Client: My target is a tyrosinase copper-binding domain-containing protein from Eurotiomycetes: MPPVGPRAPKEEFMRALNLSTTDPHHEGYYRAMRDEAITVYNRLQADRSNLLDPQQQNRSVQPPFFWHHIRPDRRREAIIETWQQARPGTVQRRLFDHGSTDGEHSPNWVTLWLLYSVFRSRDVRNNRNRRAGDSGSGGAGHSGGGGEAKVYDPARNAYRPR

My starting nanobody is: EVQLQASGGGLVQAGGSLRLSCAASGSISALIRWAWYRQSPGKERELVAKSRGNRNTYADSVKGRFTISNDAAKNTVDLQMNSLKPEDTAVYYCNAKFYLRESNKWQLQNVWGQGTQVTVSS

Computed backbone of the complex, before any changes:
């Protein structure tokens, strides 16, 4: 399962975790993962000290804050916090553990993707022209190298043949 | 502070087996990965095996002969080495990367064990 970048479409993200958007149980796992990210997102939104200095000092910058206005070190803390606040033994925690990486999207490509997704879904710039239900999505899919032999099944905490 | 202790090295004849074990002195949360490296005299230290999440990868020279495994409950990583060859002779080092919560921040740790000698005679 190769990591995906934070801009990858949901279907590509789910597939990288061996999950399907057409399976109601897997959609439940997705919602559990996203709920963890929403908790941390709300924490980030509650504290202006998370903003880069120019945005922190600019009184017209108000919640919801944008992902790229959050300090890089605070973004990294949030990625790890989303991962580690998930209760051990839960499906979302097992999926987050699977996302750990020392590569391009370190430290965790799964919780990075989820946090970025929550930020984008609540970005007023993406929604202020949405009187008619229009949605803008500019994800470019990106796949890293992948394993070949077995796939992880998070419901069983086990590997299975393809 | 987490420390790693490697053990299980020794002298073995070609074709034999050894099992290396590495234990952490405390609990590891936010594990990025376990790794085994080796270094022969006059050569650079090389990656032998890496365990990340539930994925394992191996150097080409050891694929099919070596197996990395970890036990999260015991905070250990093992390297089962089968069909050993004289060219496997080296000092073997375990390594872990993880985040540790210190001073209200997640801090990256990159910890090495002391080496254990593996000698494979003809």
């Amino acid at each position: 399962m190769p990591p995906v970048g934070p801009r990858a479409p949901k279907e590509e993200f789910m597939r990288a975790l061996n999950l399907s958007t057409t399976d109601p149980h897997h959609e439940g796992y997705y919602r559990a993962m996203r709920d963890e990210a929403i908790t941390v997102y709300n924490r980030l939104q509650a504290d202006r000290s998370n903003l880069l200095d120019p945005q922190q000092q600019n009184r017209s910058v108000q919640p919801p804050f944008f992902w790229h206005h959050i300090r890089p070190d605070r973004r990294r803390e949030a990625i790890i916090e989303t991962w580690q606040q998930a209760r051990p033994g839960t499906v979302q925690r097992r999926l987050f553990d699977h996302g750990s990486t020392d590569g391009e999207h370190s430290p965790n490509w799964v919780t990075l993707w989820l946090l970025y997704s929550v930020f984008r879904s609540r970005d007023v710039r993406n929604n202020r022209n949405r009187r008619a239900g229009d949605s803008g999505s500019g994800g470019a899919g990106h796949s890293g190298g992948g394993g070949e032999a077995k796939v992880y099944d998070p419901a069983r905490n086990a590997y299975r043949p393809r | 502070e987490v420390q790693l202790q490697a053990s299980g090295g020794g002298l073995v004849q070609a074709g034999g087996s050894l099992r290396l074990s590495c234990a952490a002195s405390g609990s590891i949360s936010a594990l990025i990965r376990w790794a085994w490296y080796r270094q022969s005299p006059g050569k650079e230290r090389e990656l032998v095996a890496k365990s990340r999440g539930n994925r394992n990868t191996y150097a080409d020279s050891v694929k099919g002969r070596f197996t990395i495994s970890n036990d999260a409950a015991k905070n250990t990583v093992d390297l089962q080495m089968n069909s050993l060859k004289p060219e496997d002779t080296a000092v073997y080092y375990c390594n872990a990367k993880f985040y540790l919560r210190e001073s209200n921040k997640w801090q990256l740790q990159n910890v090495w064990g002391q080496g254990t000698q593996v000698t494979v005679s003809s």

Where do they meet?

Consultant: Along the target's helical stretch from Glu77 to Gln84, and around its loop carrying Ser100, Thr101, Asp102 and Pro107. The binder's CDR3 lies against that helix, while CDR1 and CDR2 reach the loop. Numbering is sequential along each chain, with no antibody scheme. All structures and binding effects here come from computation, not measurement. Each variant is compared with the parent sequence, meaning the best design so far.

Client: What does p.Ile32Arg do in CDR1?

Consultant: It is predicted to weaken binding greatly. Binder Ile32 nestles against target Trp83, Thr101, Asp102 and Pro107, and its backbone hydrogen-bonds to Ser100. Arginine yields no reliable pose, suggesting that a long, charged side chain fits this partly nonpolar spot poorly.

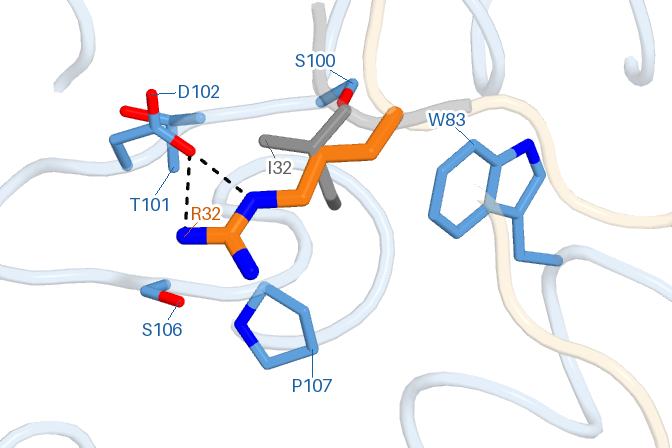
The p.Ile32Arg swap, old side chain gray and new orange, with target residues including Trp83, Asp102 and Pro107 in blue. These views use one predicted model apiece and draw its polar contacts as dashes; a bond that most other predictions lack is treated as absent in the text.

Client: And p.Ser29Gly, in the same loop?

Consultant: This variant underperforms in silico. Serine only grazes target Gln84, and glycine makes no lasting contact. Nearby, binder Ala30 loses target Trp83, and binder Leu31 loses its backbone hydrogen bond to target Ser100. Glycine's flexibility may loosen CDR1.

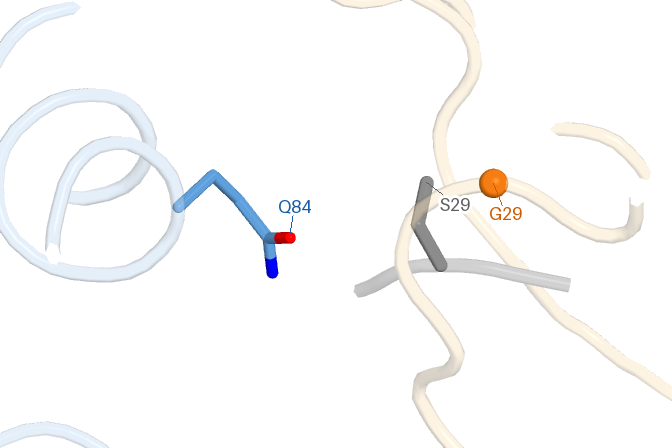
The p.Ser29Gly swap beside target Gln84.

Client: What about p.Asn56Leu in CDR2?

Consultant: It is expected to reduce affinity. Neither side chain steadily touches the target. Binder Ile32 loses its contact with target Pro107, but the contacts offer no direct explanation.

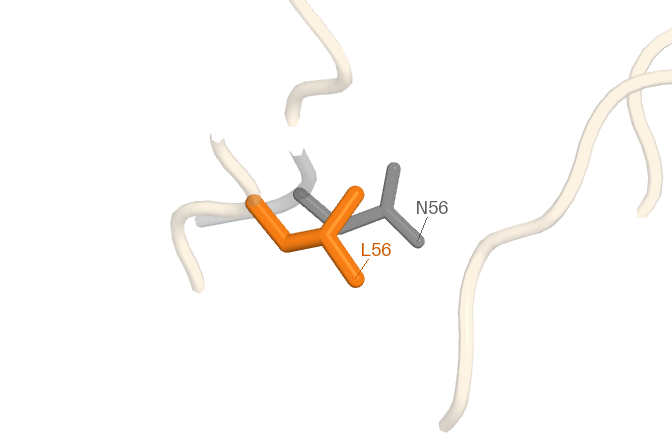
The p.Asn56Leu swap, with no target residue near enough to show.

Client: How does p.Tyr99Ile fare in CDR3?

Consultant: It is predicted to bind far worse. Tyrosine rests against target Ile80 and Pro107, whereas the isoleucine variant cannot be placed with confidence. A shorter, branched side chain probably cannot span that surface.

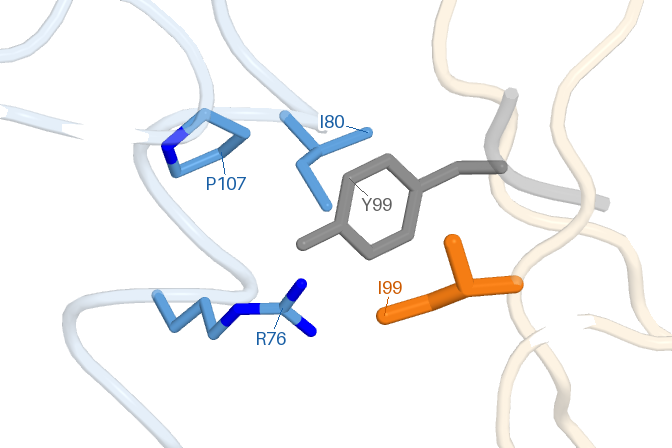
The p.Tyr99Ile swap with target Arg76, Ile80 and Pro107.

Client: And p.Tyr99Thr?

Consultant: That is predicted to destabilize the complex. Threonine keeps target Ile80 but loses Pro107. The pose shifts and CDR1 sheds contacts with the target loop, although binder Lys97 gains a salt bridge to target Asp102. Lost reach may again contribute.

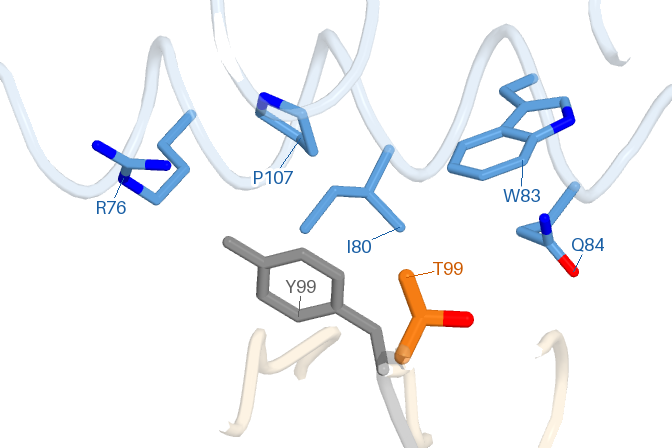
The p.Tyr99Thr swap with target Ile80, Trp83 and Pro107.

Client: What happens with p.Arg55Gln in CDR2?

Consultant: Predicted binding is about the same. Arginine skims target Met1, His98 and Ser100, while glutamine hydrogen-bonds to the Met1 backbone. A bond to a potentially mobile chain end may be worth little, and the swap is not kept.

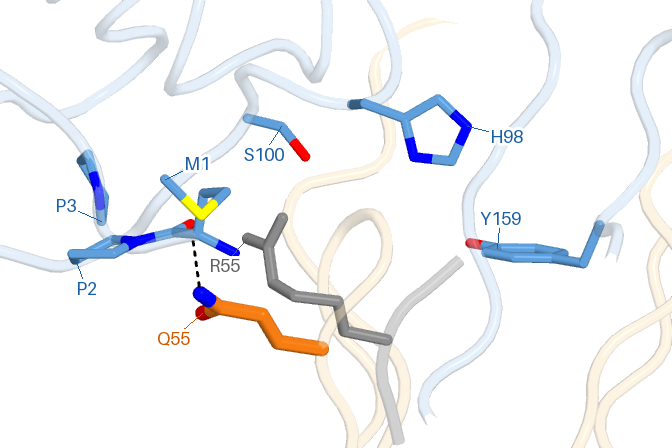
The p.Arg55Gln swap near target Met1, His98 and Ser100.

Client: And p.Lys105Phe in CDR3?

Consultant: Expected affinity hardly changes. Lysine brushes target Glu77, and phenylalanine lies more fully against it, but a nonpolar ring probably gains little beside a carboxylate. The starting design remains the parent sequence.

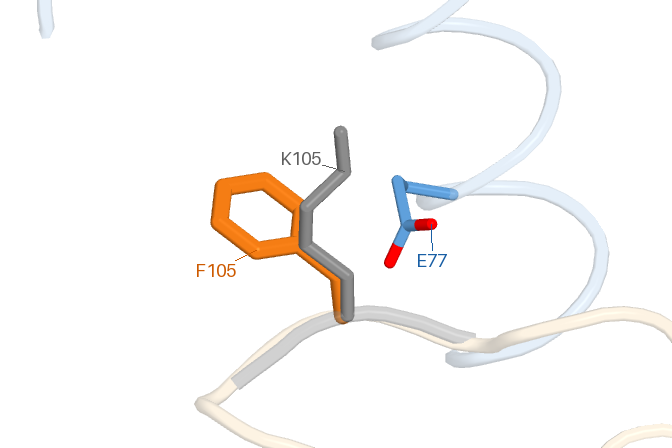
The p.Lys105Phe swap beside target Glu77.

Client: What about p.Leu31Arg in CDR1?

Consultant: It is predicted to strengthen binding, and this variant becomes the parent sequence. Leucine contributes a backbone hydrogen bond to target Ser100; arginine instead lies against target Asp97. Positive charge plausibly suits that acidic neighbor, though no salt bridge is modelled.

The pose also shifts. Binder Arg33 gains a hydrogen bond to target Ser100, binder Arg55 meets target Pro3, and binder Tyr99 reaches target Trp83 as binder Ala30 and Ile32 leave it. The benefit may come from this wider rearrangement.

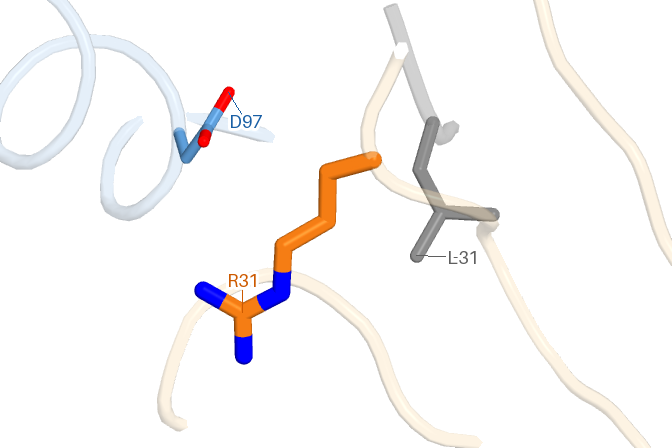
The p.Leu31Arg swap beside target Asp97, with the old binder overlaid on the new pose.

Client: On that background, what does p.Arg52Val do in CDR2?

Consultant: It outperforms the parent sequence in silico. Arginine's salt bridge to target Asp102 gives way to valine packing against Ser100 and Thr101. Binder Arg33 also loses its bridge to Asp102, but gains hydrogen bonds to the target backbone at Thr101 and Pro107. Compact valine may let the target loop settle closer. The parent sequence now carries both p.Leu31Arg and p.Arg52Val.

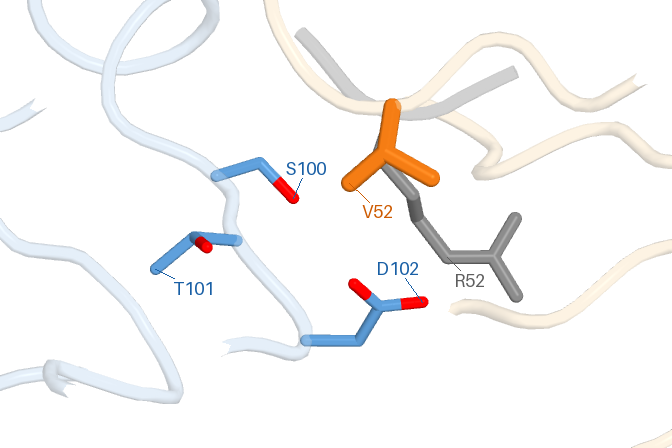
The p.Arg52Val swap with target Ser100, Thr101 and Asp102.

Client: And nearby p.Lys50Ile?

Consultant: Binding is predicted to weaken. Lysine forms a salt bridge with target Asp102, while isoleucine makes no stable contact. The binder shifts, its Arg31 leaving target Asp97 and its Arg33 losing bonds to target Ser100 and Thr101. With two other bridges already gone, Asp102 may depend on this positive partner.

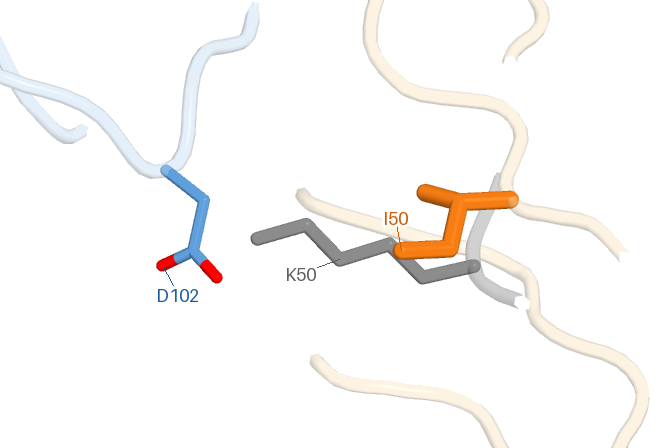
The p.Lys50Ile swap beside target Asp102.

Client: How about p.Trp106Val in CDR3?

Consultant: It is expected to reduce affinity sharply. Tryptophan covers target Glu77, Ile80, Glu81 and Gln84, hydrogen-bonding to Glu81 and, through its backbone, to Glu77. No trustworthy pose emerges with valine, probably because it lacks both the broad ring and its hydrogen-bond donor.

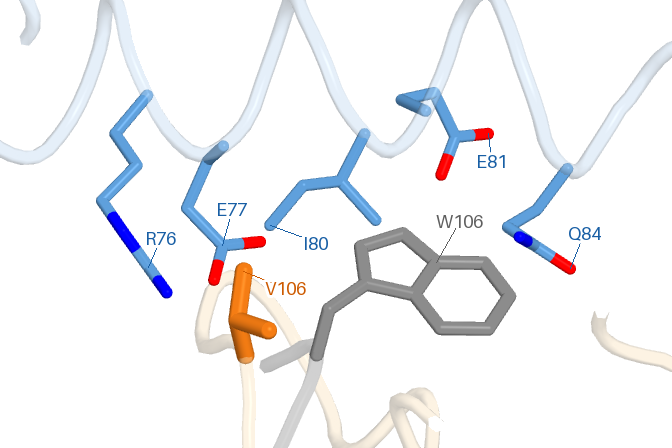
The p.Trp106Val variant overlaid on the earlier pose, with target Glu77, Ile80, Glu81 and Gln84.

Client: Back in CDR2, what of p.Val52Asn?

Consultant: This variant underperforms by a wide margin in silico. Asparagine hydrogen-bonds to target Ser100, but valine's packing disappears, along with binder Arg33's two bonds to the target backbone and binder Tyr99's contact with target Pro107. One new polar bond apparently cannot replace that snug arrangement.

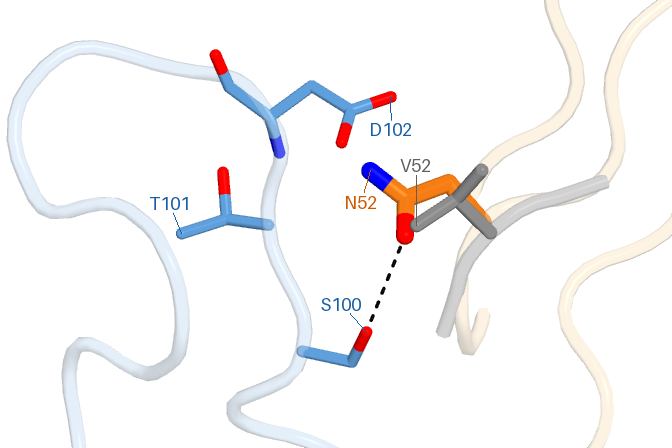
The p.Val52Asn swap with target Ser100, Thr101 and Asp102, the old binder overlaid on the new pose.

Client: And p.Trp106Asp in CDR3?

Consultant: It is predicted to destabilize the complex severely. The variant has no dependable pose. Aspartate gives up tryptophan's broad surface and would bring negative charge near target Glu77 and Glu81, so repulsion may compound lost packing.

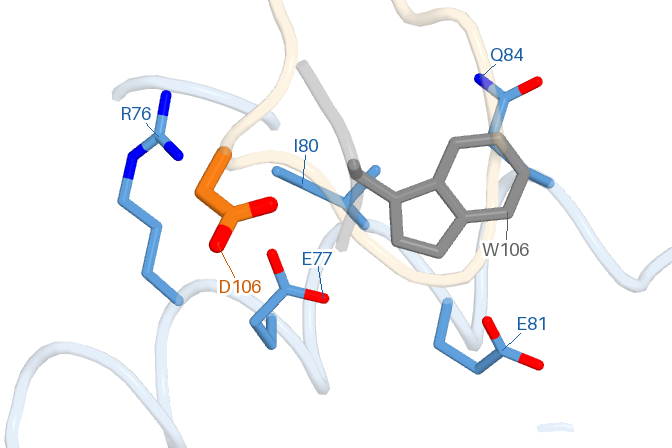
The p.Trp106Asp variant overlaid on the earlier pose, with target Glu77, Ile80 and Glu81.

Client: What does p.Arg55Leu do in CDR2?

Consultant: The variant is predicted to bind much worse. Arginine now rests on target Pro3, whereas leucine contacts His98. The pose moves, costing binder Arg33 its bonds to the target backbone and binder Val52 its contact with target Ser100. Since glutamine is tolerated, polarity may matter here, although that comparison involves a different parent sequence.

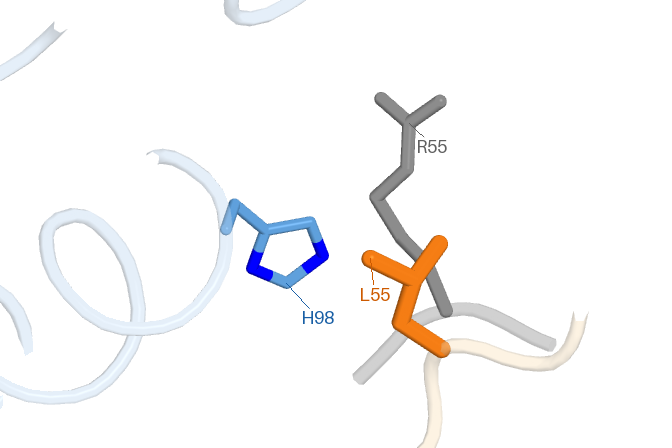
The p.Arg55Leu swap beside target His98, with the old binder overlaid on the new pose.

Client: And p.Ala30Leu in CDR1?

Consultant: It performs about equally in silico and is not carried forward. Alanine scarcely reaches target Gln84 and Arg93, while leucine presses against Trp83 and Gln84. Binder Ile32 regains target Trp83, but binder Arg31 loses target Asp97 and binder Arg33 loses hydrogen bonds to the loop. Gains and losses seem to cancel.

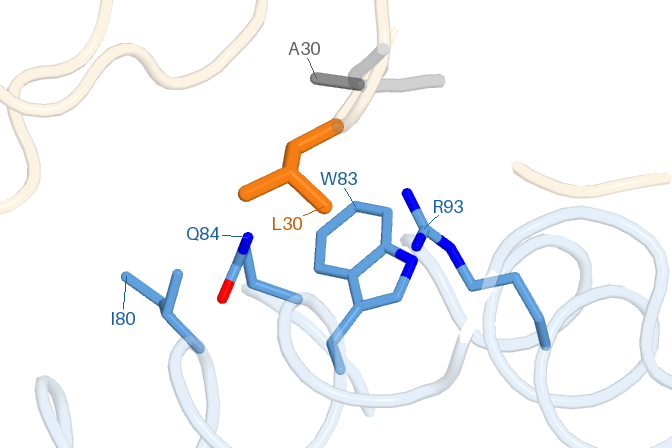
The p.Ala30Leu swap with target Trp83, Gln84 and Arg93.

Client: What about p.Tyr99Phe in CDR3?

Consultant: The swap is predicted to weaken binding greatly. Phenylalanine retains target Ile80 and Trp83 but trades Pro107 for Gln84. Binder Arg33 loses its bonds to the target backbone, and binder Val52 loses target Thr101. Only a hydroxyl is removed, so it may help position the ring, though the contacts show no hydrogen bond for it.

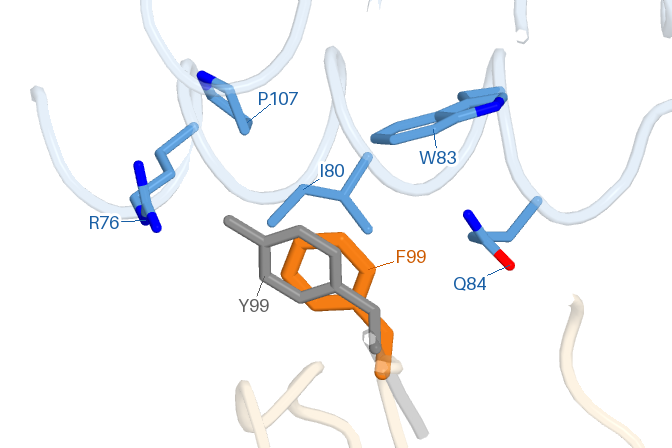
The p.Tyr99Phe swap with target Ile80, Trp83, Gln84 and Pro107.

Client: Which design comes out best overall?

Consultant: The one carrying p.Leu31Arg and p.Arg52Val, which is predicted to bind far better than the start and has a confidently modelled interface: EVQLQASGGGLVQAGGSLRLSCAASGSISARIRWAWYRQSPGKERELVAKSVGNRNTYADSVKGRFTISNDAAKNTVDLQMNSLKPEDTAVYYCNAKFYLRESNKWQLQNVWGQGTQVTVSS

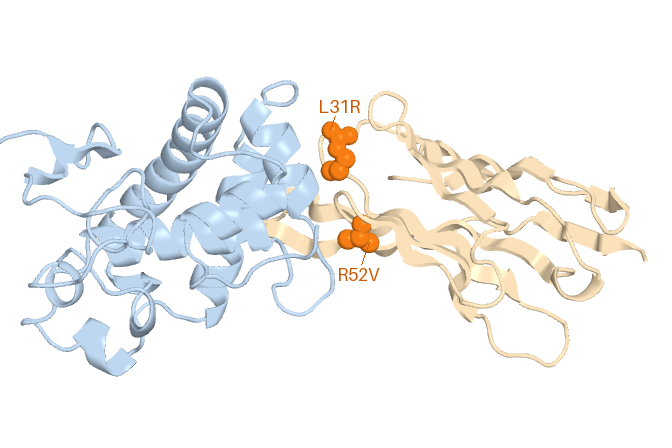
The whole final complex, target pale blue and binder pale orange, with binder Arg31 and Val52 as orange spheres.

Client: So what does this target want from a binder?

Consultant: Against the target helix, the predictions favor large aromatics beside a positive charge. In the binder, that means Trp106 over target Ile80 and its neighbors, Tyr99 spanning target Ile80, Trp83 and Pro107, and Arg101 pairing with target Glu77 and Glu81.

Around the target loop, they favor binder Arg31 beside target Asp97, binder Lys50 paired with target Asp102, and a compact, nonpolar valine at binder position 52, with binder Arg33 bonding to the loop's backbone.

They disfavor shrinking either aromatic, even by tyrosine's hydroxyl, or removing the charge at binder position 50. Other binder choices to avoid are glycine at 29, arginine at 32, asparagine at 52, and leucine at 55 or 56. Extra nonpolar contact at 30 or 105 brings no clear predicted gain.